The target is a thioesterase from Corynebacterium.

Target sequence: MPFVDNEATGTRFHSTRVNLRWSDFDQFQHVNNAAYLEFSQDARIDFIRDVLTEMDISVPAFIVRWASVDYQKALSSSETQIVVESFMYEIGEKSFKMRQIIRNAQHKVVAVVDTVNVAVDILSGKTRPWTEADIEVINMFMIPVEEEDHSPAAEAKKDAEADTGL

Starting nanobody, numbered sequentially along the chain: EVQLVESGGGLVQPGGSLRLSCAASDYTSSIRRMGWYRQAPGKGREFVAAILSSGYTIYADSVKGRFTISRDNSKNTVYLQMNSLRAEDTAVYYCAALKIFGPARLYWGQGTQVTVSS

Modelled complex:
């Protein structure tokens, strides 16, 4: 079951495993920074597929307009899989923001990927506003965010920063 | 700013029932989810149930089959029917509304006490 109930926020988030490949590591056994964007993309593809196959719901078409990666912890060269947890936290007229938390085998956050995703009409390729049906699909996966963000990623990030003294 | 007013709390015996109500006084089309959270003494606030504008419902595992969330078709009012109440359900129950346009924000009511006690 790729959907996990988050009892703290009363929402479901998507969780998928992504296999690390030998080519994701450089000769110094570090994961290439750009690979995290590929892990993010793989997880978004899995999300779209899983919503369709498990819920019989089509995610509206979108493209990524902007992405950021916050690199928090190195992946060990012995790791073969990571977990990507995906949820949405903001919706605009033509866009939504997705946050993806990338965790290692010990369930520690290694990176956080944020994307701005923009609605497109597949046939014309042009951006478009969401329909009400689109909004209801996006709303199913919304996690509330406060001025102090209480999402799993934000809580893990704040705990790590507090522990280090910044 | 969204304002939420809860009612229906009280004292009830184990196995009893209560119905909570929550009215949103400043509702807009941006409110796409309403629901209930609870906080027992010495514990963090935990999710109980929510209903989306589509009618889709979400329940915490601890209340599934005992609690039913519903919404008035014509009003910004949600209800929580709580049946088969247990001592563990004792808490302050907070209504919450999720405003989704822009950053998703939860807005909170002041809470209503539910006490399940012999």
């Amino acid at each position: 079951m790729p959907f996990v109930d988050n009892e703290a926020t009363g929402t479901r988030f998507h969780s998928t495993r992504v296999n690390l490949r030998w080519s994701d590591f450089d000769q110094f056994q570090h994961v290439n920074n750009a690979a995290y964007l590929e892990f993010s993309q793989d997880a978004r593809i899995d999300f779209i597929r899983d919503v369709l196959t498990e819920m019989d719901i089509s995610v509206p078409a979108f493209i990524v307009r902007w992405a950021s990666v916050d690199y928090q912890k190195a992946l060990s060269s012995s790791e073969t899989q990571i977990v990507v947890e995906s949820f949405m936290y903001e919706i605009g007229e033509k866009s939504f923001k997705m946050r993806q938390i990338i965790r290692n085998a010990q369930h520690k956050v290694v990176a956080v990927v944020d994307t701005v995703n923009v609605a497109v009409d597949i046939l014309s390729g042009k951006t478009r506003p969401w329909t009400e049906a689109d909004i209801e699909v996006i709303n199913m996966f919304m996690i509330p965010v406060e001025e102090e963000d209480h999402s799993p990623a934000a809580e893990a990030k704040k705990d790590a920063e507090a522990d280090t003294g910044l | 700013e969204v304002q939420l007013v809860e009612s229906g709390g009280g004292l009830v015996q184990p196995g009893g029932s209560l119905r909570l109500s929550c009215a949103a006084s400043d509702y807009t089309s941006s409110i796409r989810r309403m629901g209930w959270y609870r906080q027992a003494p010495g514990k963090g606030r935990e999710f109980v149930a929510a209903i989306l504008s589509s009618g889709y419902t979400i329940y915490a595992d601890s209340v599934k089959g005992r609690f039913t969330i519903s919404r008035d078709n014509s009003k910004n009012t949600v209800y929580l029917q709580m049946n088969s109440l247990r001592a563990e359900d004792t808490a302050v129950y907070y209504c919450a509304a999720l405003k989704i346009f822009g950053p998703a924000r939860l807005y909170w009511g002041q809470g209503t006490q539910v006490t399940v006690s012999s």

All structures here come from modelling, and every effect on binding is predicted from those modelled interfaces rather than measured.

## Design 1: F101L

F101L, in CDR3, is expected to be a much weaker binder than the starting nanobody, the first reference. The binder's Phe101 lies against the target's Ile91 and Ile135, and with leucine the model finds no reliable binding pose. Leucine is also hydrophobic, so this patch probably needs the size or flat face of the ring. Phe101 stays.

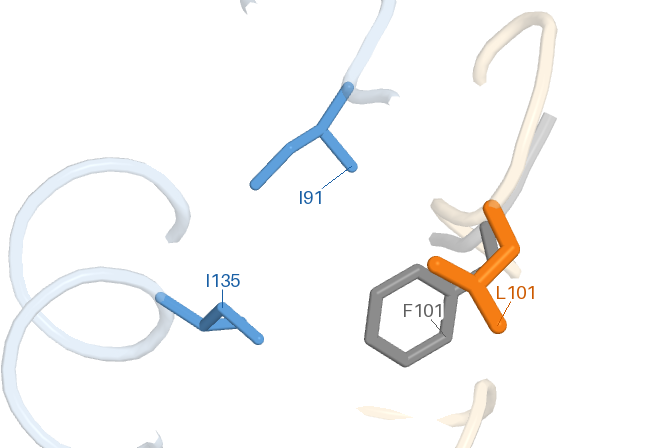
F101L beside target Ile91 and Ile135, with the old side chain in gray, the new one in orange and target residues in blue. The close-ups each come from a single predicted structure, whose polar contacts are dashed; the text counts only contacts that most of the models share.

## Design 2: I58R

With I58R in CDR2, the nanobody is expected to be a stronger binder. Ile58 only grazes the target's Gly10. The longer arginine reaches target Asp5, packing against it and forming a salt bridge, and hydrogen-bonds to the Gly10 backbone. The binder's framework residue Phe47 also gains a backbone hydrogen bond with target Ala8. These polar contacts appear to outweigh the like charge of target Arg12 nearby. This design becomes the reference.

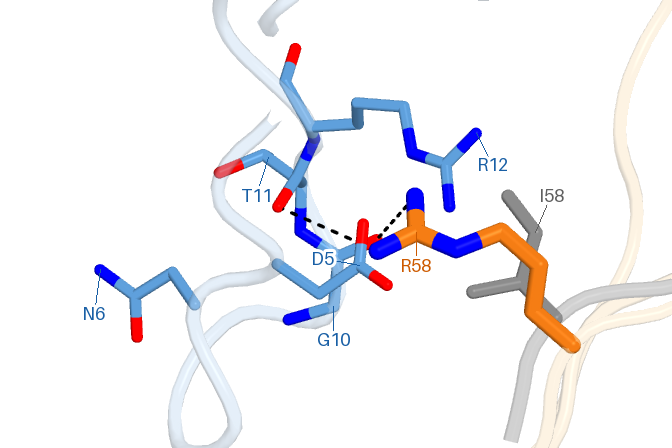
I58R with target Asp5, Gly10 and Arg12.

## Design 3: R32Y

The CDR1 substitution R32Y is expected to give a much weaker binder. The binder's Arg32 forms salt bridges with Glu132 and Glu136 on a target helix, and its backbone hydrogen-bonds to target Asn139. The tyrosine variant cannot be placed with confidence. A neutral ring offers the glutamates no countercharge, which likely explains the loss, and Arg32 is kept.

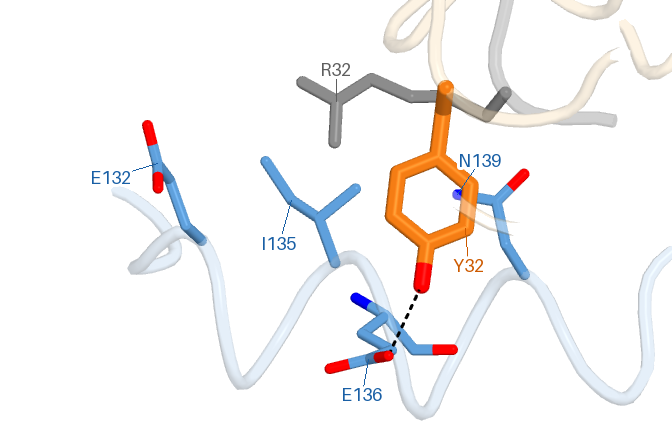
R32Y with target Glu132, Glu136 and Asn139.

## Design 4: P103L

A much weaker binder is expected from P103L in CDR3. Pro103 rests on the target's Glu90. Leucine keeps that contact and adds target Tyr89 and Glu147, while binder Arg105 gains a salt bridge to Glu147. However, binder Ala104 loses its backbone hydrogen bond with target Val145, and binder Leu106 and Arg58 come away from target Pro144 and Asp5, respectively. Proline restricts the backbone, so it may shape the loop in a way that extra side-chain contact cannot replace. It stays.

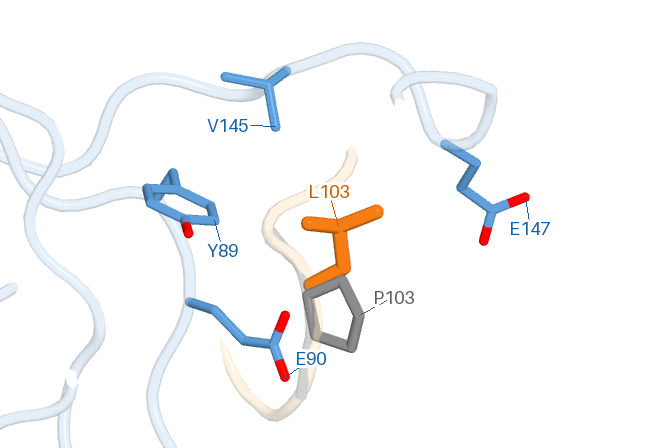
P103L with target Tyr89, Glu90 and Glu147.

## Design 5: S53I/A104L

S53I/A104L changes CDR2 and CDR3 together and is expected to be a much weaker binder. In the reference, Ser53 hydrogen-bonds to target Glu136, and the Ala104 backbone pairs with target Tyr89 and Val145. No dependable pose emerges for the variant. Isoleucine lacks serine's hydroxyl, and leucine may crowd the closely paired backbones, but the two effects cannot be separated. Neither substitution is kept.

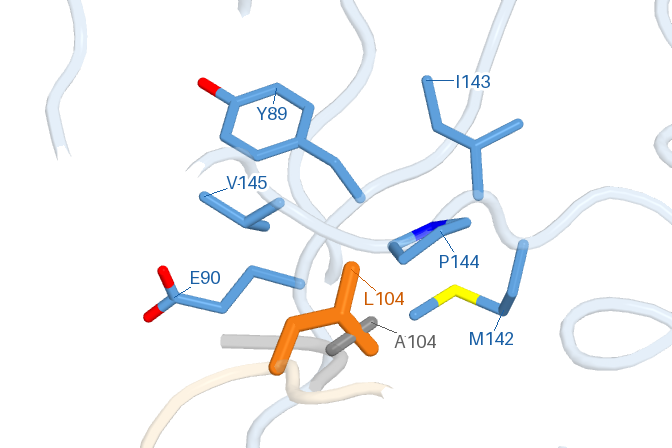
A104L, with the variant laid onto the earlier design's pose, near target Tyr89, Pro144 and Val145.

## Design 6: L52F

L52F, in CDR2, is expected to be a stronger binder. Both leucine and phenylalanine sit against the target's Asn139 and Met140, and the binder's Tyr56 now also packs against Met140. Aromatic rings pair well with methionine's polarizable side chain, so the gain may come from fuller coverage of the same patch. The reference now carries I58R/L52F.

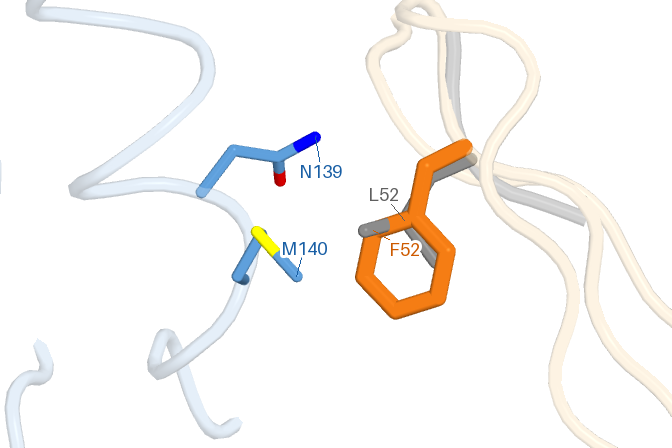
L52F with target Asn139 and Met140.

## Design 7: R33L

Introducing R33L into CDR1 is expected to make a much weaker binder. The binder's Arg33 donates hydrogen bonds to the backbone of target Asn139 and Met142, where a helix gives way to a loop. With leucine, the model settles on no convincing complex. Exposed carbonyls at a helix end suit a positive hydrogen-bond donor, and leucine presumably leaves them unsatisfied. Arg33 remains.

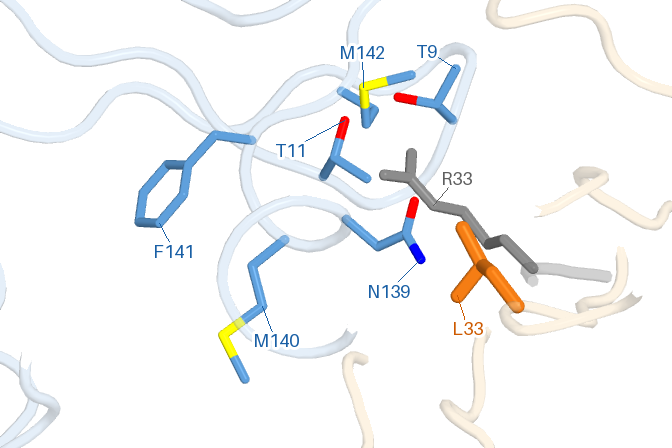
R33L with target Asn139 and Met142.

## Design 8: K99N/L106Y

The CDR3 pair K99N/L106Y is expected to yield a stronger binder. Binder position 99 makes no lasting target contact as either lysine or asparagine. Tyr106 lies on target Pro144, as Leu106 does in the reference, and aromatic rings stack well on proline. Binder Ala104 also trades its backbone hydrogen bond with target Val145 for packing against target Met142 and Pro144. Tyrosine offers the more direct explanation, but an indirect effect of Asn99 on the loop cannot be excluded. Both substitutions join the reference.

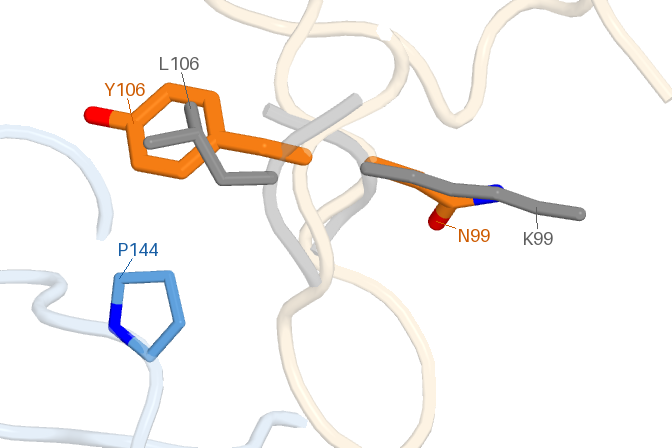
K99N/L106Y with target Pro144.

## Design 9: S54R

With S54R in CDR2, a much weaker binder is expected. Ser54 packs against target Glu136 and hydrogen-bonds to it through its own backbone. Arginine keeps the packing but loses that bond, and forms no salt bridge despite the opposite charges. Binder Ala104 also leaves target Met142 and Pro144, regaining its bond to target Val145. A small residue probably lets the CDR2 backbone sit properly against Glu136, so Ser54 is retained.

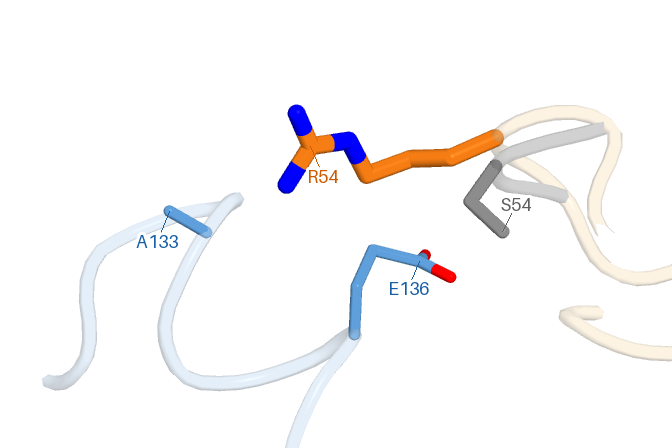
S54R with target Ala133 and Glu136.

## Design 10: I100N

I100N, in CDR3, is expected to be a weaker binder. Ile100 nestles among the target's Ile91, Asn139 and Met142 and makes a backbone hydrogen bond with Ile91, whereas asparagine merely brushes Ile91. The change spreads to CDR1: binder Arg32 loses its hydrogen bond to target Asn139, and binder Arg33 moves from the backbone of target Asn139 and Met142 to that of Gly10. A polar amide seems a poor fit for this largely hydrophobic site. Ile100 stays.

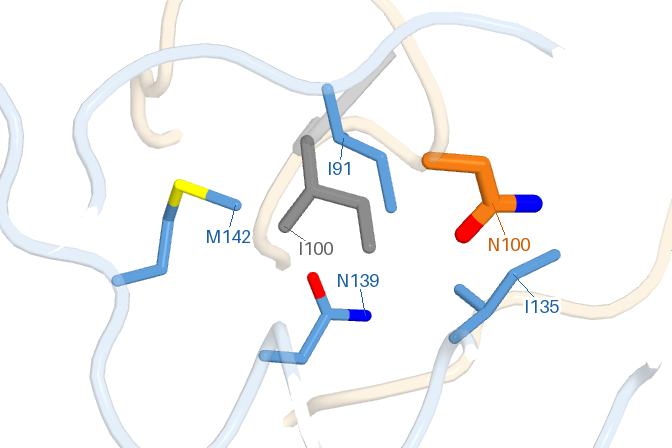
I100N with target Ile91, Asn139 and Met142.

## Design 11: I100N/A104G

Combining I100N with A104G is also expected to give a weaker binder than the reference. Asn100 again makes only glancing contact, and the binder's CDR1 arginines lose the same hydrogen bonds. Gly104 preserves the backbone bond with target Tyr89 but, lacking alanine's methyl group, no longer packs against target Met142 and Pro144. Since I100N alone is already unfavorable, glycine's own effect is unclear, beyond failing to rescue it. Both are dropped.

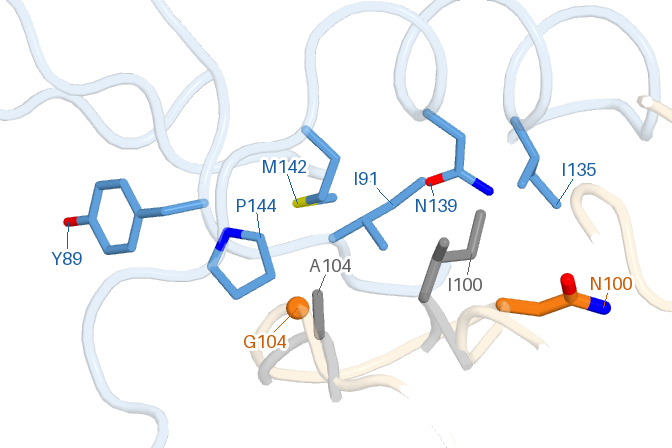
I100N/A104G with target Tyr89, Ile91, Met142 and Pro144.

## Design 12: P103A

A weaker binder is expected with P103A. Where proline sits firmly on target Glu90, alanine makes only light contact with it and with target Val145. The neighboring binder residue Ala104 switches its backbone hydrogen bond from target Tyr89 to Val145, and both it and binder Ile100 lose their packing against target Met142. A smaller side chain thus disturbs the loop too, consistent with a shaping role for proline. The reference is unchanged.

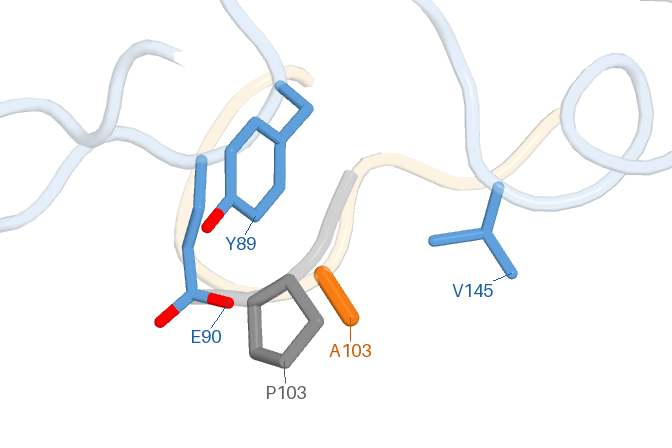
P103A with target Tyr89, Glu90 and Val145.

## Design 13: Y56W

Y56W, in CDR2, is expected to be neither a stronger nor a weaker binder to any clear degree. In the current reference, Tyr56 lightly touches the target's Arg12 and Met140. Tryptophan packs more fully against Met140 with no predicted benefit, which suggests that this position tolerates a larger ring without needing one. Tyr56 is kept.

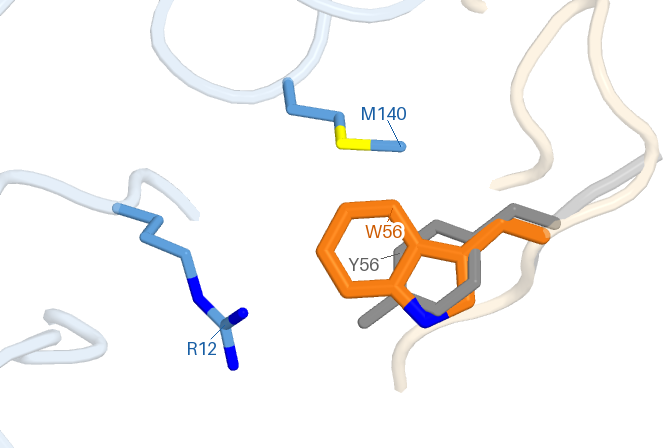
Y56W with target Arg12 and Met140.

## Design 14: P103H

The substitution P103H is expected to produce a weaker binder. Histidine lies against target Val145 instead of proline's partner, Glu90. Binder Ala104 loses its backbone bond with target Tyr89 and its packing against target Met142, and new contacts from binder Phe52 and Arg58 to target Met140 evidently do not compensate. Leucine, alanine and histidine differ widely, yet each alters the backbone bonding of the next residue, which points to proline's rigidity as the useful property. Pro103 stays.

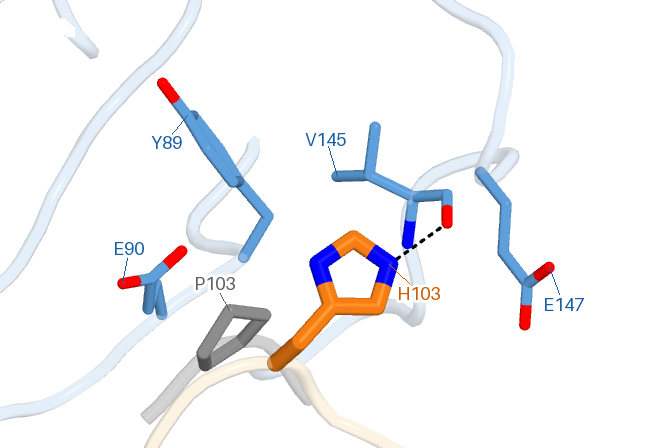
P103H with target Tyr89, Glu90 and Val145.

## Design 15: A104H

A104H is expected to be a weaker binder. Ala104 tucks against target Met142 and Pro144 while its backbone bonds to target Tyr89. Histidine instead lies on target Glu90 and Ile91, and its backbone bonds to target Val145. Binder Gly102 loses its backbone hydrogen bond with Ile91, and binder Pro103 loses contact with Glu90. The ring appears too bulky for alanine's place and displaces its neighbors from the target strand. Ala104 is retained.

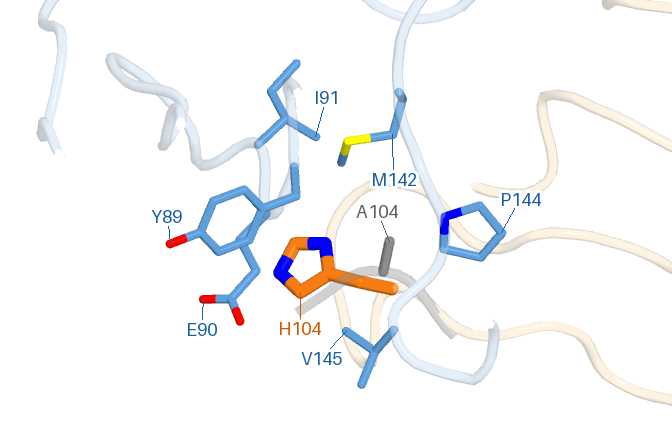
A104H with target Tyr89, Glu90, Ile91, Met142, Pro144 and Val145.

## Design 16: I100Y/G102N

Together, I100Y/G102N are expected to make a much weaker binder. In the reference, Ile100 and Gly102 both hydrogen-bond through their backbones to target Ile91, and Ile100 also packs among target Ile91, Asn139 and Met142. The variant has no trustworthy pose. Tyrosine may overfill that site, or asparagine may hinder a backbone shape that glycine allows, and either could be responsible. Neither is carried forward.

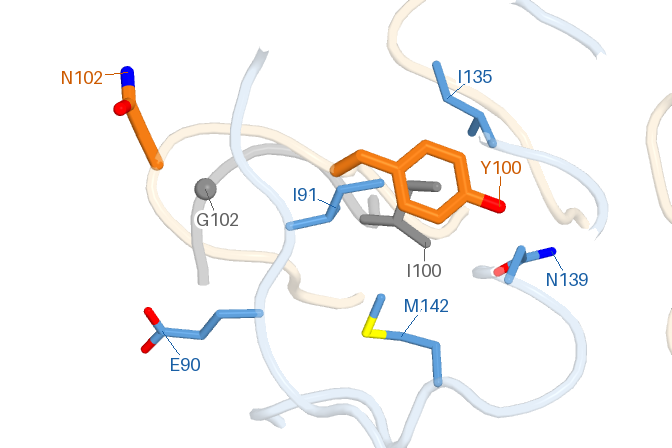
I100Y/G102N with target Ile91, Asn139 and Met142.

## The final design

The best design overall is design 8, which carries L52F/I58R/K99N/L106Y. It has a confidently modelled interface and is expected to be a much stronger binder than the starting nanobody.

Final sequence: EVQLVESGGGLVQPGGSLRLSCAASDYTSSIRRMGWYRQAPGKGREFVAAIFSSGYTRYADSVKGRFTISRDNSKNTVYLQMNSLRAEDTAVYYCAALNIFGPARYYWGQGTQVTVSS

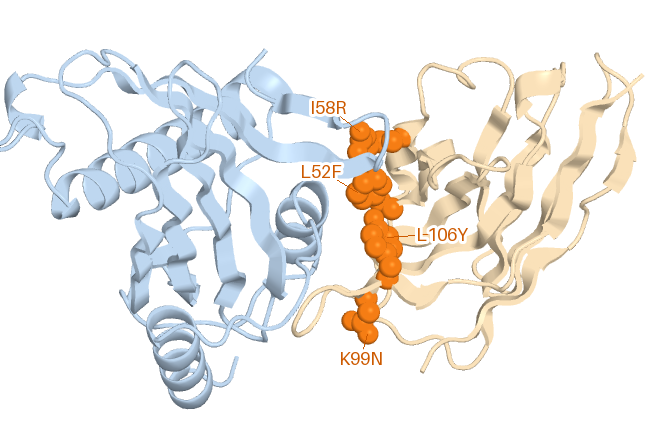
The whole final complex, with the target in pale blue, the binder in pale orange and the side chains that differ from the start as orange spheres.

## What this target wants from a binder

Along the target helix, the predictions favor arginine at binder position 32, facing Glu132 and Glu136, and at 33, facing the backbone of Asn139 and Met142. Small polar residues suit binder positions 53 and 54 beside target Glu136, although Ser53 is tested only in a pair.

Along the target strand from Tyr89 to Ile91, they favor a closely fitted CDR3: hydrophobic Ile100, aromatic Phe101, rigid Pro103 and small Ala104. The binder's Gly102 adds backbone bonding, though it too is never changed alone.

The predicted gains come from around this core. Phenylalanine suits binder position 52, by target Asn139 and Met140. Arginine suits position 58, where the final model retains its hydrogen bond to the target's Gly10 backbone but not the Asp5 salt bridge. Tyrosine at binder position 106, on target Pro144, is favored in combination with Asn99.

The predictions argue against removing either CDR1 arginine, making binder position 100 polar, shrinking Phe101, replacing Pro103, or adding bulk at 54 or 104. New side-chain contacts are not expected to help when they cost the backbone hydrogen bonds that hold the binder's loops against the target.